Researcher: The site's most distinctive residue is the serine that carries the phosphopantetheine arm in carrier proteins like our target, a D-alanyl carrier protein from Actinomycetota.

The target sequence is MDKQELEASVLDLLADICDDDAVREERDVDLFDAGLLDSMAAIELLVAIEDRFGVEIAPTAVKREEMNTVNKIIEQIGKRL

The starting antibody Fv is VH: QVQLVQSGAEVKKPGSSVKVSCKASGGSVSTFGISWVRQAPGQGLEWMGWIFSYWDLINYAQKFQGRVIITADESSNTAYMELNSLKSEDTAVYYCAKDPRDFGKSLTRDNGPYLDIWGQGTMVTVSS VL: DIVLTQTPLSLPVSLGDQASISCRSSQSLLHSNGNLFLHWYLQKPGQSPKLLIYKASNRASGVPDRFSGSGSGTDFTLKISRVEAEDLGVYFCSQSVVVPLYTFGAGTKLELK

Folding the sequences together gives this model.
Amino acid sequence: MDKQELEASVLDLLADICDDDAVREERDVDLFDAGLLDSMAAIELLVAIEDRFGVEIAPTAVKREEMNTVNKIIEQIGKRL
Amino acid sequence: QVQLVQSGAEVKKPGSSVKVSCKASGGSVSTFGISWVRQAPGQGLEWMGWIFSYWDLINYAQKFQGRVIITADESSNTAYMELNSLKSEDTAVYYCAKDPRDFGKSLTRDNGPYLDIWGQGTMVTVSS
Amino acid sequence: DIVLTQTPLSLPVSLGDQASISCRSSQSLLHSNGNLFLHWYLQKPGQSPKLLIYKASNRASGVPDRFSGSGSGTDFTLKISRVEAEDLGVYFCSQSVVVPLYTFGAGTKLELK
């Protein structure tokens, strides 16, 4: 999967999880502070990442601050591919 | 193998607060999600909120927003639920319960969410 | 919000009877991965609830095979093939499709005639 394909797939996933297309444009906004990603959805995102990319990110393997923006999420997935 | 043991029964006056503890064993309180559920006498089950303390993720049911505080203390391996401004209708048994998913491992929807382990319950009576 | 409606609210039985309990959801509980996020709990008198069935049809550890769950989308059924004394209590259905989590039905009391 090239970098553009990865980014497009992650944006689609996040738009679904957050139920908001704002995530496609707000790449460096803290998703929790912006109200785009709530507490329960954050856990479901990690499940969906495994389902879609085959990438395992246990919740305690990362700090919340390493997963709190679209760009950081792309980075975490990309380095585990 | 995880067990949840709650603090003892409490009798409270209207307007006061109660803080119920839920001590985990067989696992760390920071590596799984803990919910609080209450049951008024002769009534059904009512979800109050949830915590995953490793990420400081907390979510409250709308009905309790502003009155409930859910916390966890990793050093004592204990979760807490505090309910403020008590009324007689808050008389209930309060349960803690956990999600089967181990957040120290990869999560799947095959293992949750649902509530697989429950504490024994804590009776809170609010009367004058 | 998802509403779960259980029927009947009270189910009088004799030991050895077959019992059937219904849970109807105001919205589909089918996830895109094909799983149904409807669960059943049993609360025996004086005890905390215990997980009985998860994801519509899976028995929790230690649950006898006389218990079975089934359903589709919005309509779910719990069946007990032969009621034993230890099965008496209140049965709750619950959903966990997505936040806010854990809506419960009002309960069905399984009791002796």

Modeller: That is Ser39. Numbering is sequential along each chain; H: and L: mark the antibody's heavy and light chains, and unprefixed residues are the target's. Every structure and effect here comes from prediction rather than experiment. Each mutant is built on, and compared with, the best design so far.

Researcher: What does H:Gly104Asp do? This CDR-H3 glycine only grazes Ala58 and Thr60.

Modeller: Predicted affinity is essentially unchanged. The aspartate hydrogen-bonds to Thr60, perhaps gaining no more than it costs to shed water. Glycine stays.

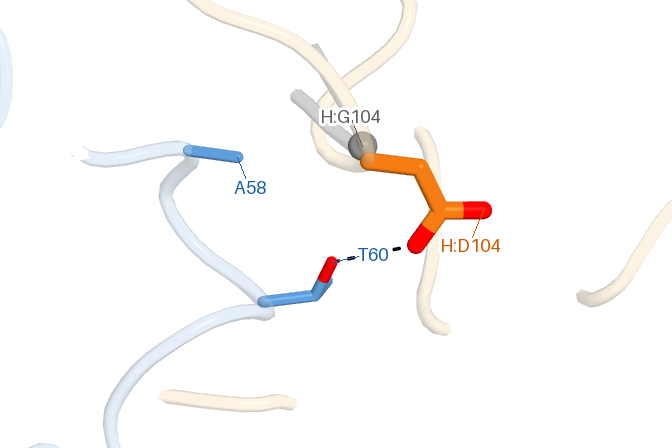
H:Gly104Asp beside Ala58 and Thr60, with the old side chain gray, the new one orange and target residues blue. Here and below, any dashes link polar atoms that lie close in one sampled model; some don't hold up in repeat predictions, and the text doesn't count them.

Researcher: And H:Trp50Phe, in CDR-H2, where tryptophan rests against Ser39, Met40 and Ile43?

Modeller: Predicted binding holds about level, so tryptophan remains. Phenylalanine loses Ser39 but still covers the hydrophobic Met40 and Ile43, which seems sufficient.

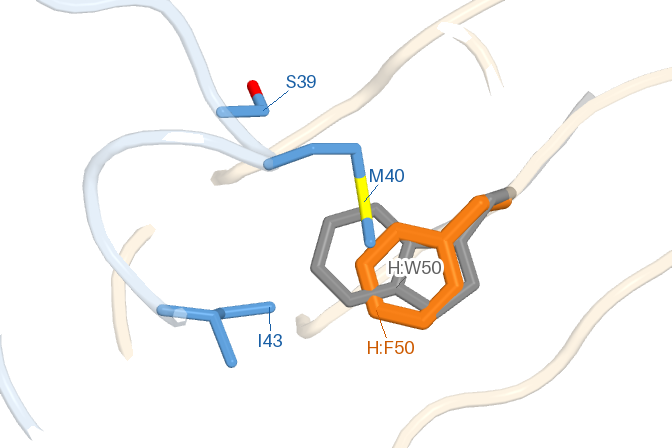
H:Trp50Phe with Ser39, Met40 and Ile43.

Researcher: H:Leu57, also in CDR-H2, lies against Phe32, Ser39 and Ile43. What about H:Leu57Arg?

Modeller: It is predicted to weaken binding sharply and is dropped. The antibody has no reliable placement, so new contacts are unknown. A long, charged side chain probably suits this largely nonpolar patch poorly.

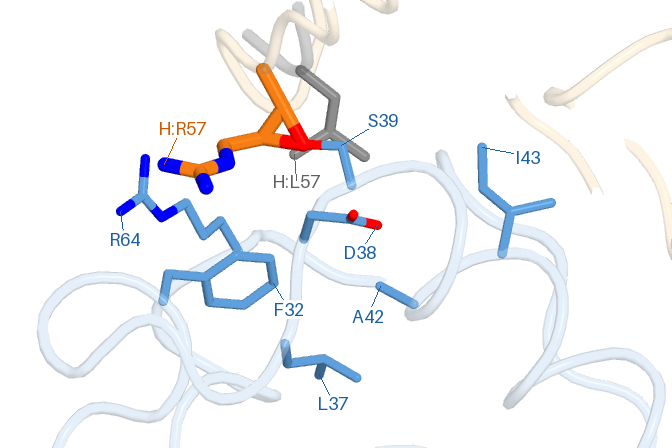
H:Leu57Arg near Phe32, Ser39, Ala42 and Ile43.

Researcher: How does H:Leu107Lys fare? That CDR-H3 leucine contacts Val47 and Pro59.

Modeller: Predicted affinity is far lower, and leucine stays. The binding geometry becomes uncertain, plausibly because neither neighbour can compensate a buried charge.

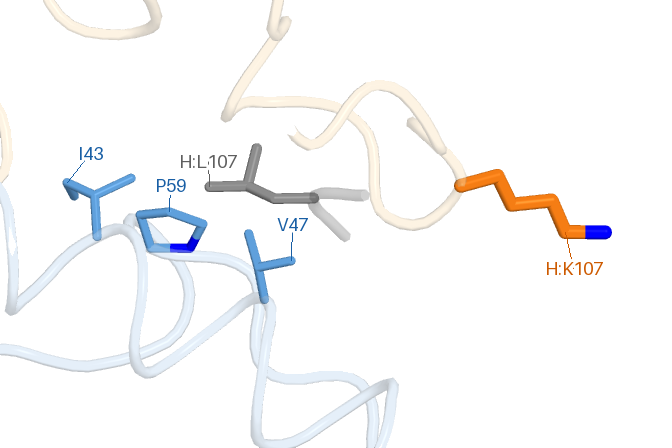
H:Leu107Lys overlaid with Ile43, Val47 and Pro59.

Researcher: Take H:Phe103Leu in CDR-H3. The ring sits on Ile43 and Pro59, while the backbone hydrogen-bonds to Thr60.

Modeller: This is predicted to diminish binding, so it is set aside. No dependable arrangement emerges. Leucine is hydrophobic too, but may lack the shape to fill that space and steady the backbone against Thr60.

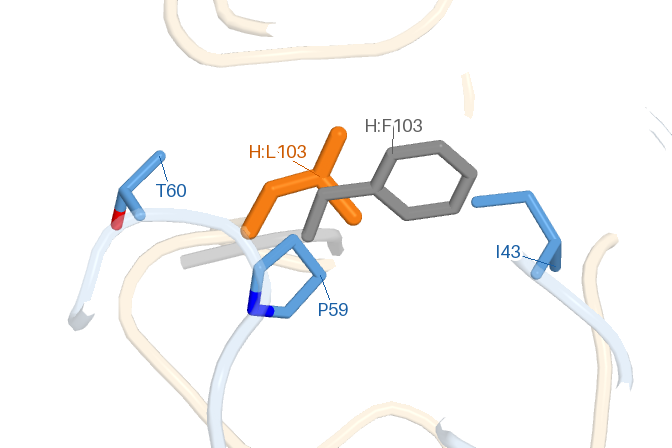
H:Phe103Leu with Ile43, Pro59 and Thr60.

Researcher: What about H:Phe52Trp in CDR-H2, whose phenylalanine also touches Ile43 and Pro59?

Modeller: Predicted affinity increases, making this the best design so far. Tryptophan keeps Pro59 but loses Ile43, and H:Tyr54 loses its hydrogen bond to Thr60's backbone. A broader ring may cover proline better, though the contacts don't explain the gain.

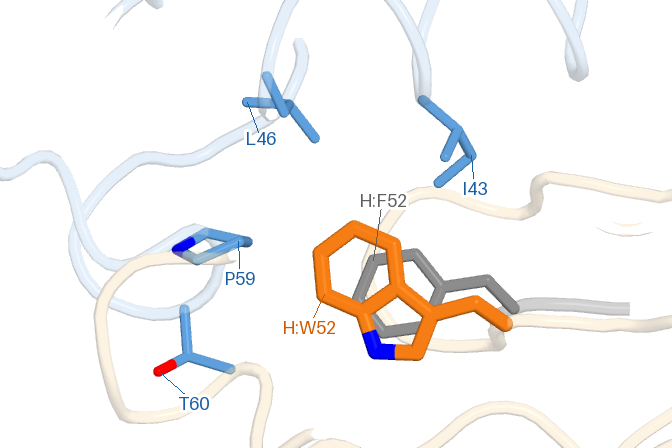
H:Phe52Trp among Ile43, Leu46, Pro59 and Thr60.

Researcher: Consider H:Leu57Glu/H:Phe103Tyr/H:Lys105Trp. The leucine now meets Ser39, Ala42 and Ile43, the phenylalanine retains its contacts, and the CDR-H3 lysine brushes Ala58 and Pro59.

Modeller: Predicted affinity decreases steeply, and none is kept. The complex cannot be placed with confidence. Charge at H:57 is a suspect, as with arginine, but this mutant cannot apportion blame.

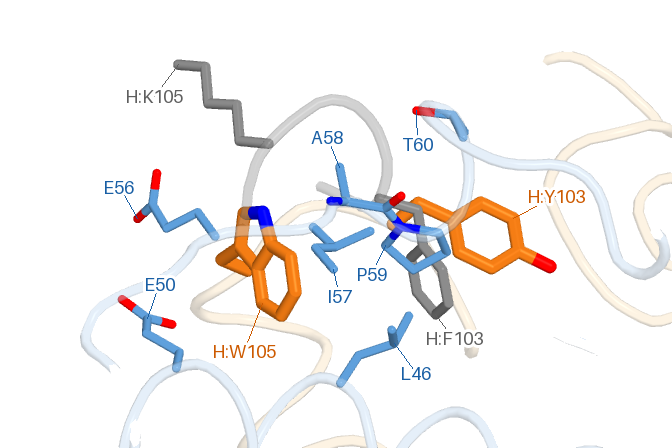
H:Phe103Tyr and H:Lys105Trp near Leu46, Glu50, Ala58, Pro59 and Thr60.

Researcher: And H:Trp52Leu/H:Tyr54Phe/L:Val99Leu? The old residues touch Pro59, Thr60 and Ile43 respectively, the valine from CDR-L3.

Modeller: The combination is predicted to diminish binding greatly and is discarded. Its position on the target is unresolved. Losing the ring over Pro59 could matter, but so could either other mutation.

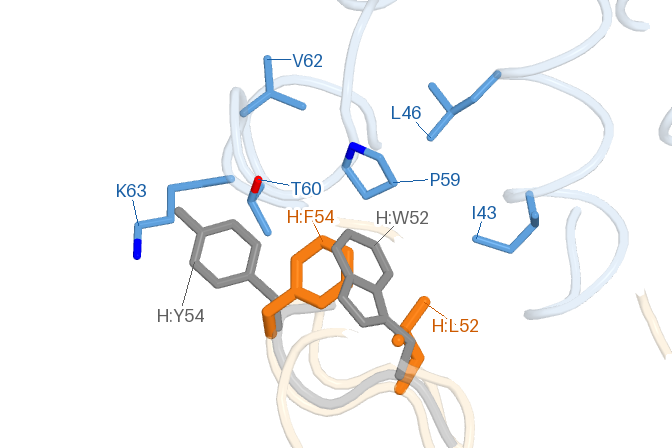
H:Trp52Leu and H:Tyr54Phe near Ile43, Leu46, Pro59 and Thr60.

Researcher: In CDR-L3, L:Pro100 leans on Met40. What does L:Pro100Asn do?

Modeller: It is predicted to strengthen binding and joins H:Trp52 in the best design so far. Asparagine only skims Ser39, Met40 and Ile43, which hardly accounts for that. Removing proline's backbone constraint may let the loop settle better.

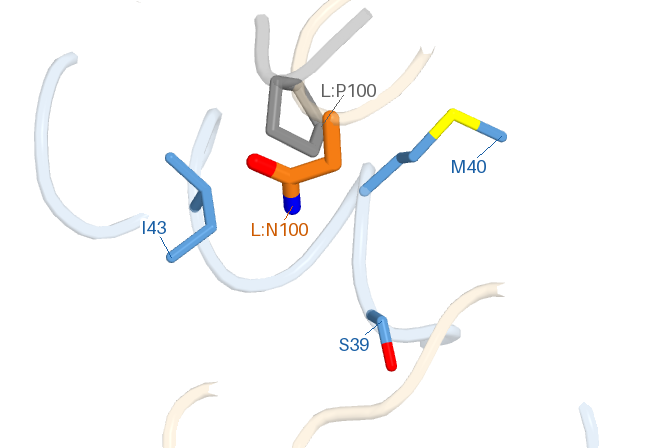
L:Pro100Asn with Ser39, Met40 and Ile43.

Researcher: What about H:Gly104Asp on this background, with glycine still just reaching Ala58 and Thr60?

Modeller: Again predicted affinity barely moves, and glycine stays. The Thr60 hydrogen bond reappears, apparently without net benefit.

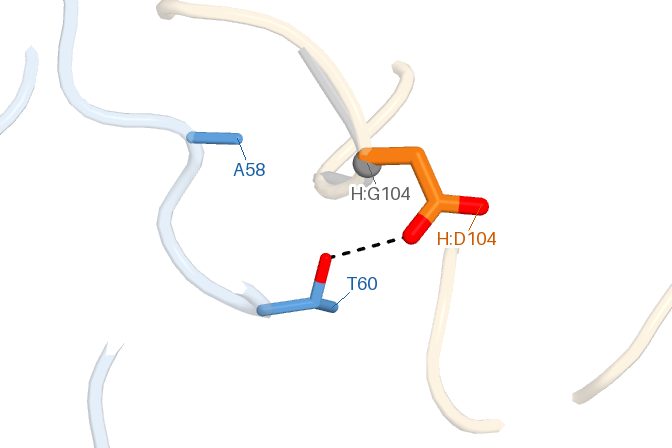
H:Gly104Asp next to Ala58 and Thr60.

Researcher: And H:Lys105Phe, replacing the lysine that lightly touches Ala58 and Pro59?

Modeller: Predicted affinity is lower, so lysine remains. The ring makes the same faint contacts. It probably finds little to bury itself against, while giving up a positive charge near an acidic protein.

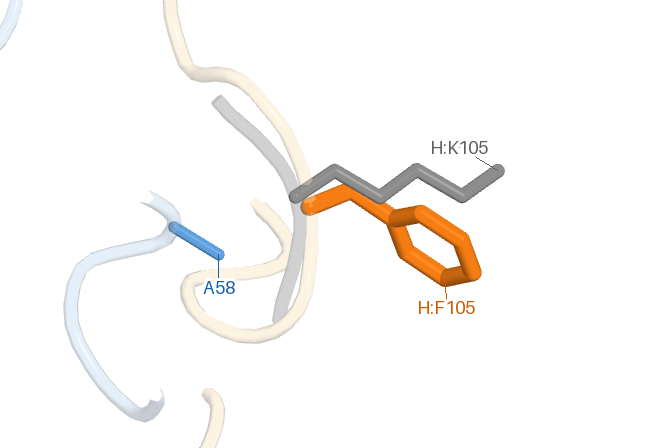
H:Lys105Phe beside Ala58.

Researcher: L:Val99 now contacts Met40 and Ile43. How does L:Val99Ile compare?

Modeller: Predicted binding is much the same, and valine stays. Isoleucine keeps both contacts and reaches Glu44, but a charged neighbour presumably offers an extra methylene little.

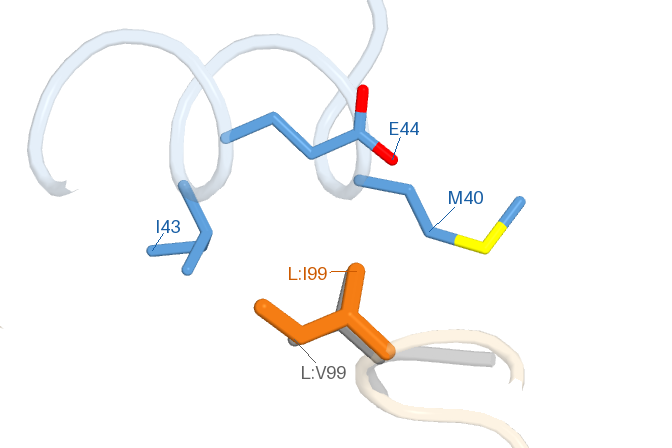
L:Val99Ile with Met40, Ile43 and Glu44.

Researcher: What of H:Arg109Pro/H:Asn111Gln/L:Val99Ile? In CDR-H3, the arginine rests on Val47 and the asparagine has no lasting target contact; the valine touches Met40 and Ile43.

Modeller: Predicted affinity shows no clear change, so none carries forward. Proline meets Val47 and Asp51, glutamine stays clear, and isoleucine keeps only Ile43. L:Leu101 picks up Met40, while H:Asp56 loses its backbone hydrogen bond to Arg64. These shifts may cancel.

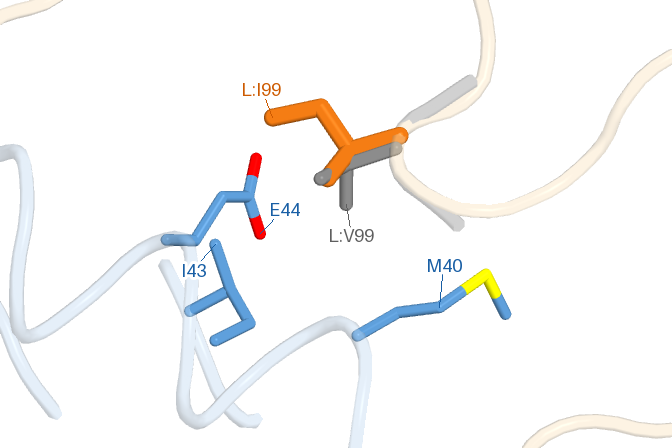
L:Val99Ile, from the combined mutant, near Met40, Ile43 and Glu44.

Researcher: What does H:Lys105Trp do alone, given lysine's marginal contact with Ala58 and Pro59?

Modeller: It is predicted to weaken binding severely and is rejected. Tryptophan grazes those residues and Thr60, while H:Leu107 loses Val47 and H:Asp56 loses its bond to Arg64. Like phenylalanine it removes the charge, and its greater bulk may disturb the loop. It could also have contributed to the earlier combination's decline.

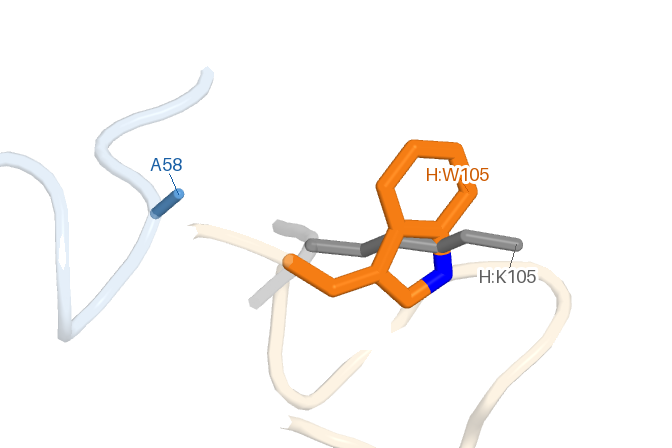
H:Lys105Trp beside Ala58.

Researcher: Consider H:Trp52Phe/H:Gly104Asp/H:Ser106Ala. Tryptophan covers Pro59, glycine skims Ala58 and Thr60, and the CDR-H3 serine hydrogen-bonds to Glu50 and touches Glu56.

Modeller: Predicted affinity is much lower, and all are dropped. Phenylalanine contacts Pro59 and Thr60, aspartate bonds to Thr60, and alanine keeps Glu56 but loses the Glu50 bond. H:Trp55 loses Lys63, though it, H:Tyr54 and H:Leu107 gain other contacts. Since aspartate alone is neutral, the reversal at H:52 and the missing hydroxyl are likelier causes, in unknown proportion.

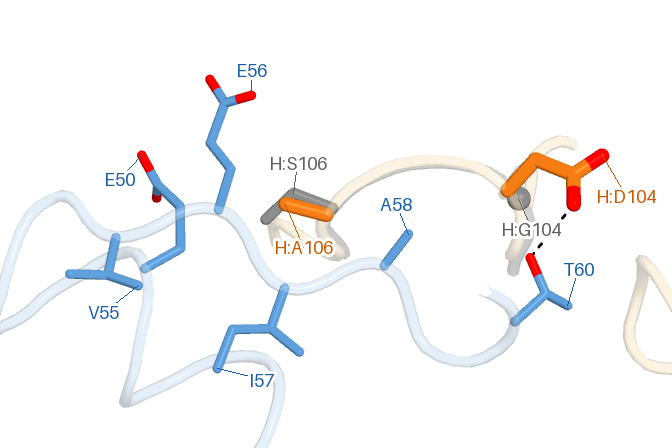
H:Gly104Asp and H:Ser106Ala near Glu50, Glu56, Ala58 and Thr60.

Researcher: And L:Leu101Ser, where the CDR-L3 leucine makes no consistent contact?

Modeller: It is predicted to leave binding about the same, so leucine remains. Serine doesn't engage the target either, which probably explains the indifference.

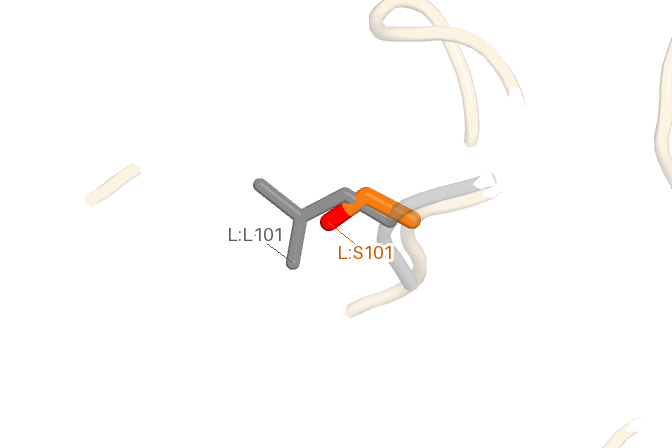
L:Leu101Ser, with no target residue close enough to draw.

Researcher: What about H:Thr31Ser/H:Gly33Ile/H:Arg109Pro? Neither CDR-H1 residue touches the target steadily, and the arginine lies against Val47.

Modeller: Together they are predicted to boost binding, and all are kept. Isoleucine packs against Ile43, while serine and proline make no stable contact. H:Trp50 gains Ser39 and Met40, and H:Trp52 gains Leu46; H:Asp56 loses its Arg64 bond and L:Val99 loses Ile43. Filling space beside Ile43 is a plausible reason, but no mutant isolates it.

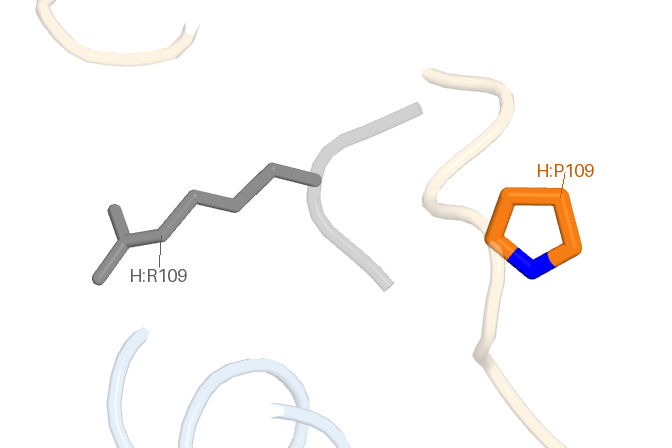
H:Arg109Pro in an overlay, with no target residue close enough to draw.

Researcher: Which design is best overall?

Modeller: That one, carrying H:Thr31Ser/H:Gly33Ile/H:Phe52Trp/H:Arg109Pro/L:Pro100Asn. Its predicted affinity is far higher than the starting antibody's, and its interface is modelled confidently.

Its sequence is VH: QVQLVQSGAEVKKPGSSVKVSCKASGGSVSSFIISWVRQAPGQGLEWMGWIWSYWDLINYAQKFQGRVIITADESSNTAYMELNSLKSEDTAVYYCAKDPRDFGKSLTPDNGPYLDIWGQGTMVTVSS VL: DIVLTQTPLSLPVSLGDQASISCRSSQSLLHSNGNLFLHWYLQKPGQSPKLLIYKASNRASGVPDRFSGSGSGTDFTLKISRVEAEDLGVYFCSQSVVVNLYTFGAGTKLELK

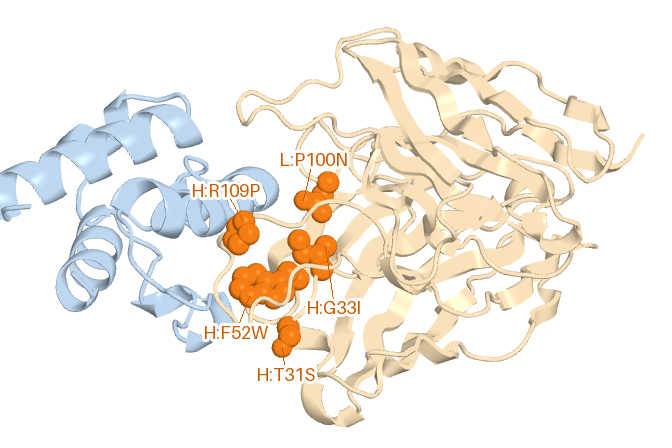
The whole final complex, target pale blue and antibody pale orange, with side chains that differ from the start as orange spheres.

Researcher: So what does this target want from a binder?

Modeller: The predictions favor hydrophobic coverage of Ile43, Leu46, Val47 and Pro59, edged with hydrogen bonds. That means tryptophan at H:52, phenylalanine at H:103, and leucines at H:57 and H:107. Either tryptophan or phenylalanine serves at H:50, over Met40 and Ile43. Asparagine is preferred to proline at L:100, while H:Ile33 is supported only as part of a combination.

H:Trp55 lies among Phe32, Leu46, Lys63, Arg64 and Met67 and hydrogen-bonds to Val62 and Arg64, though no mutant tests it. Other polar links join H:Ser106 to Glu50, H:Tyr54 and the H:Phe103 backbone to Thr60, and the H:Ile58 backbone to Ser39.

The predictions disfavor charged replacements at H:57 and H:107, trading the H:103 ring for leucine, and large aromatics in place of H:Lys105. Added contacts at H:104 or L:99 bring no clear predicted gain.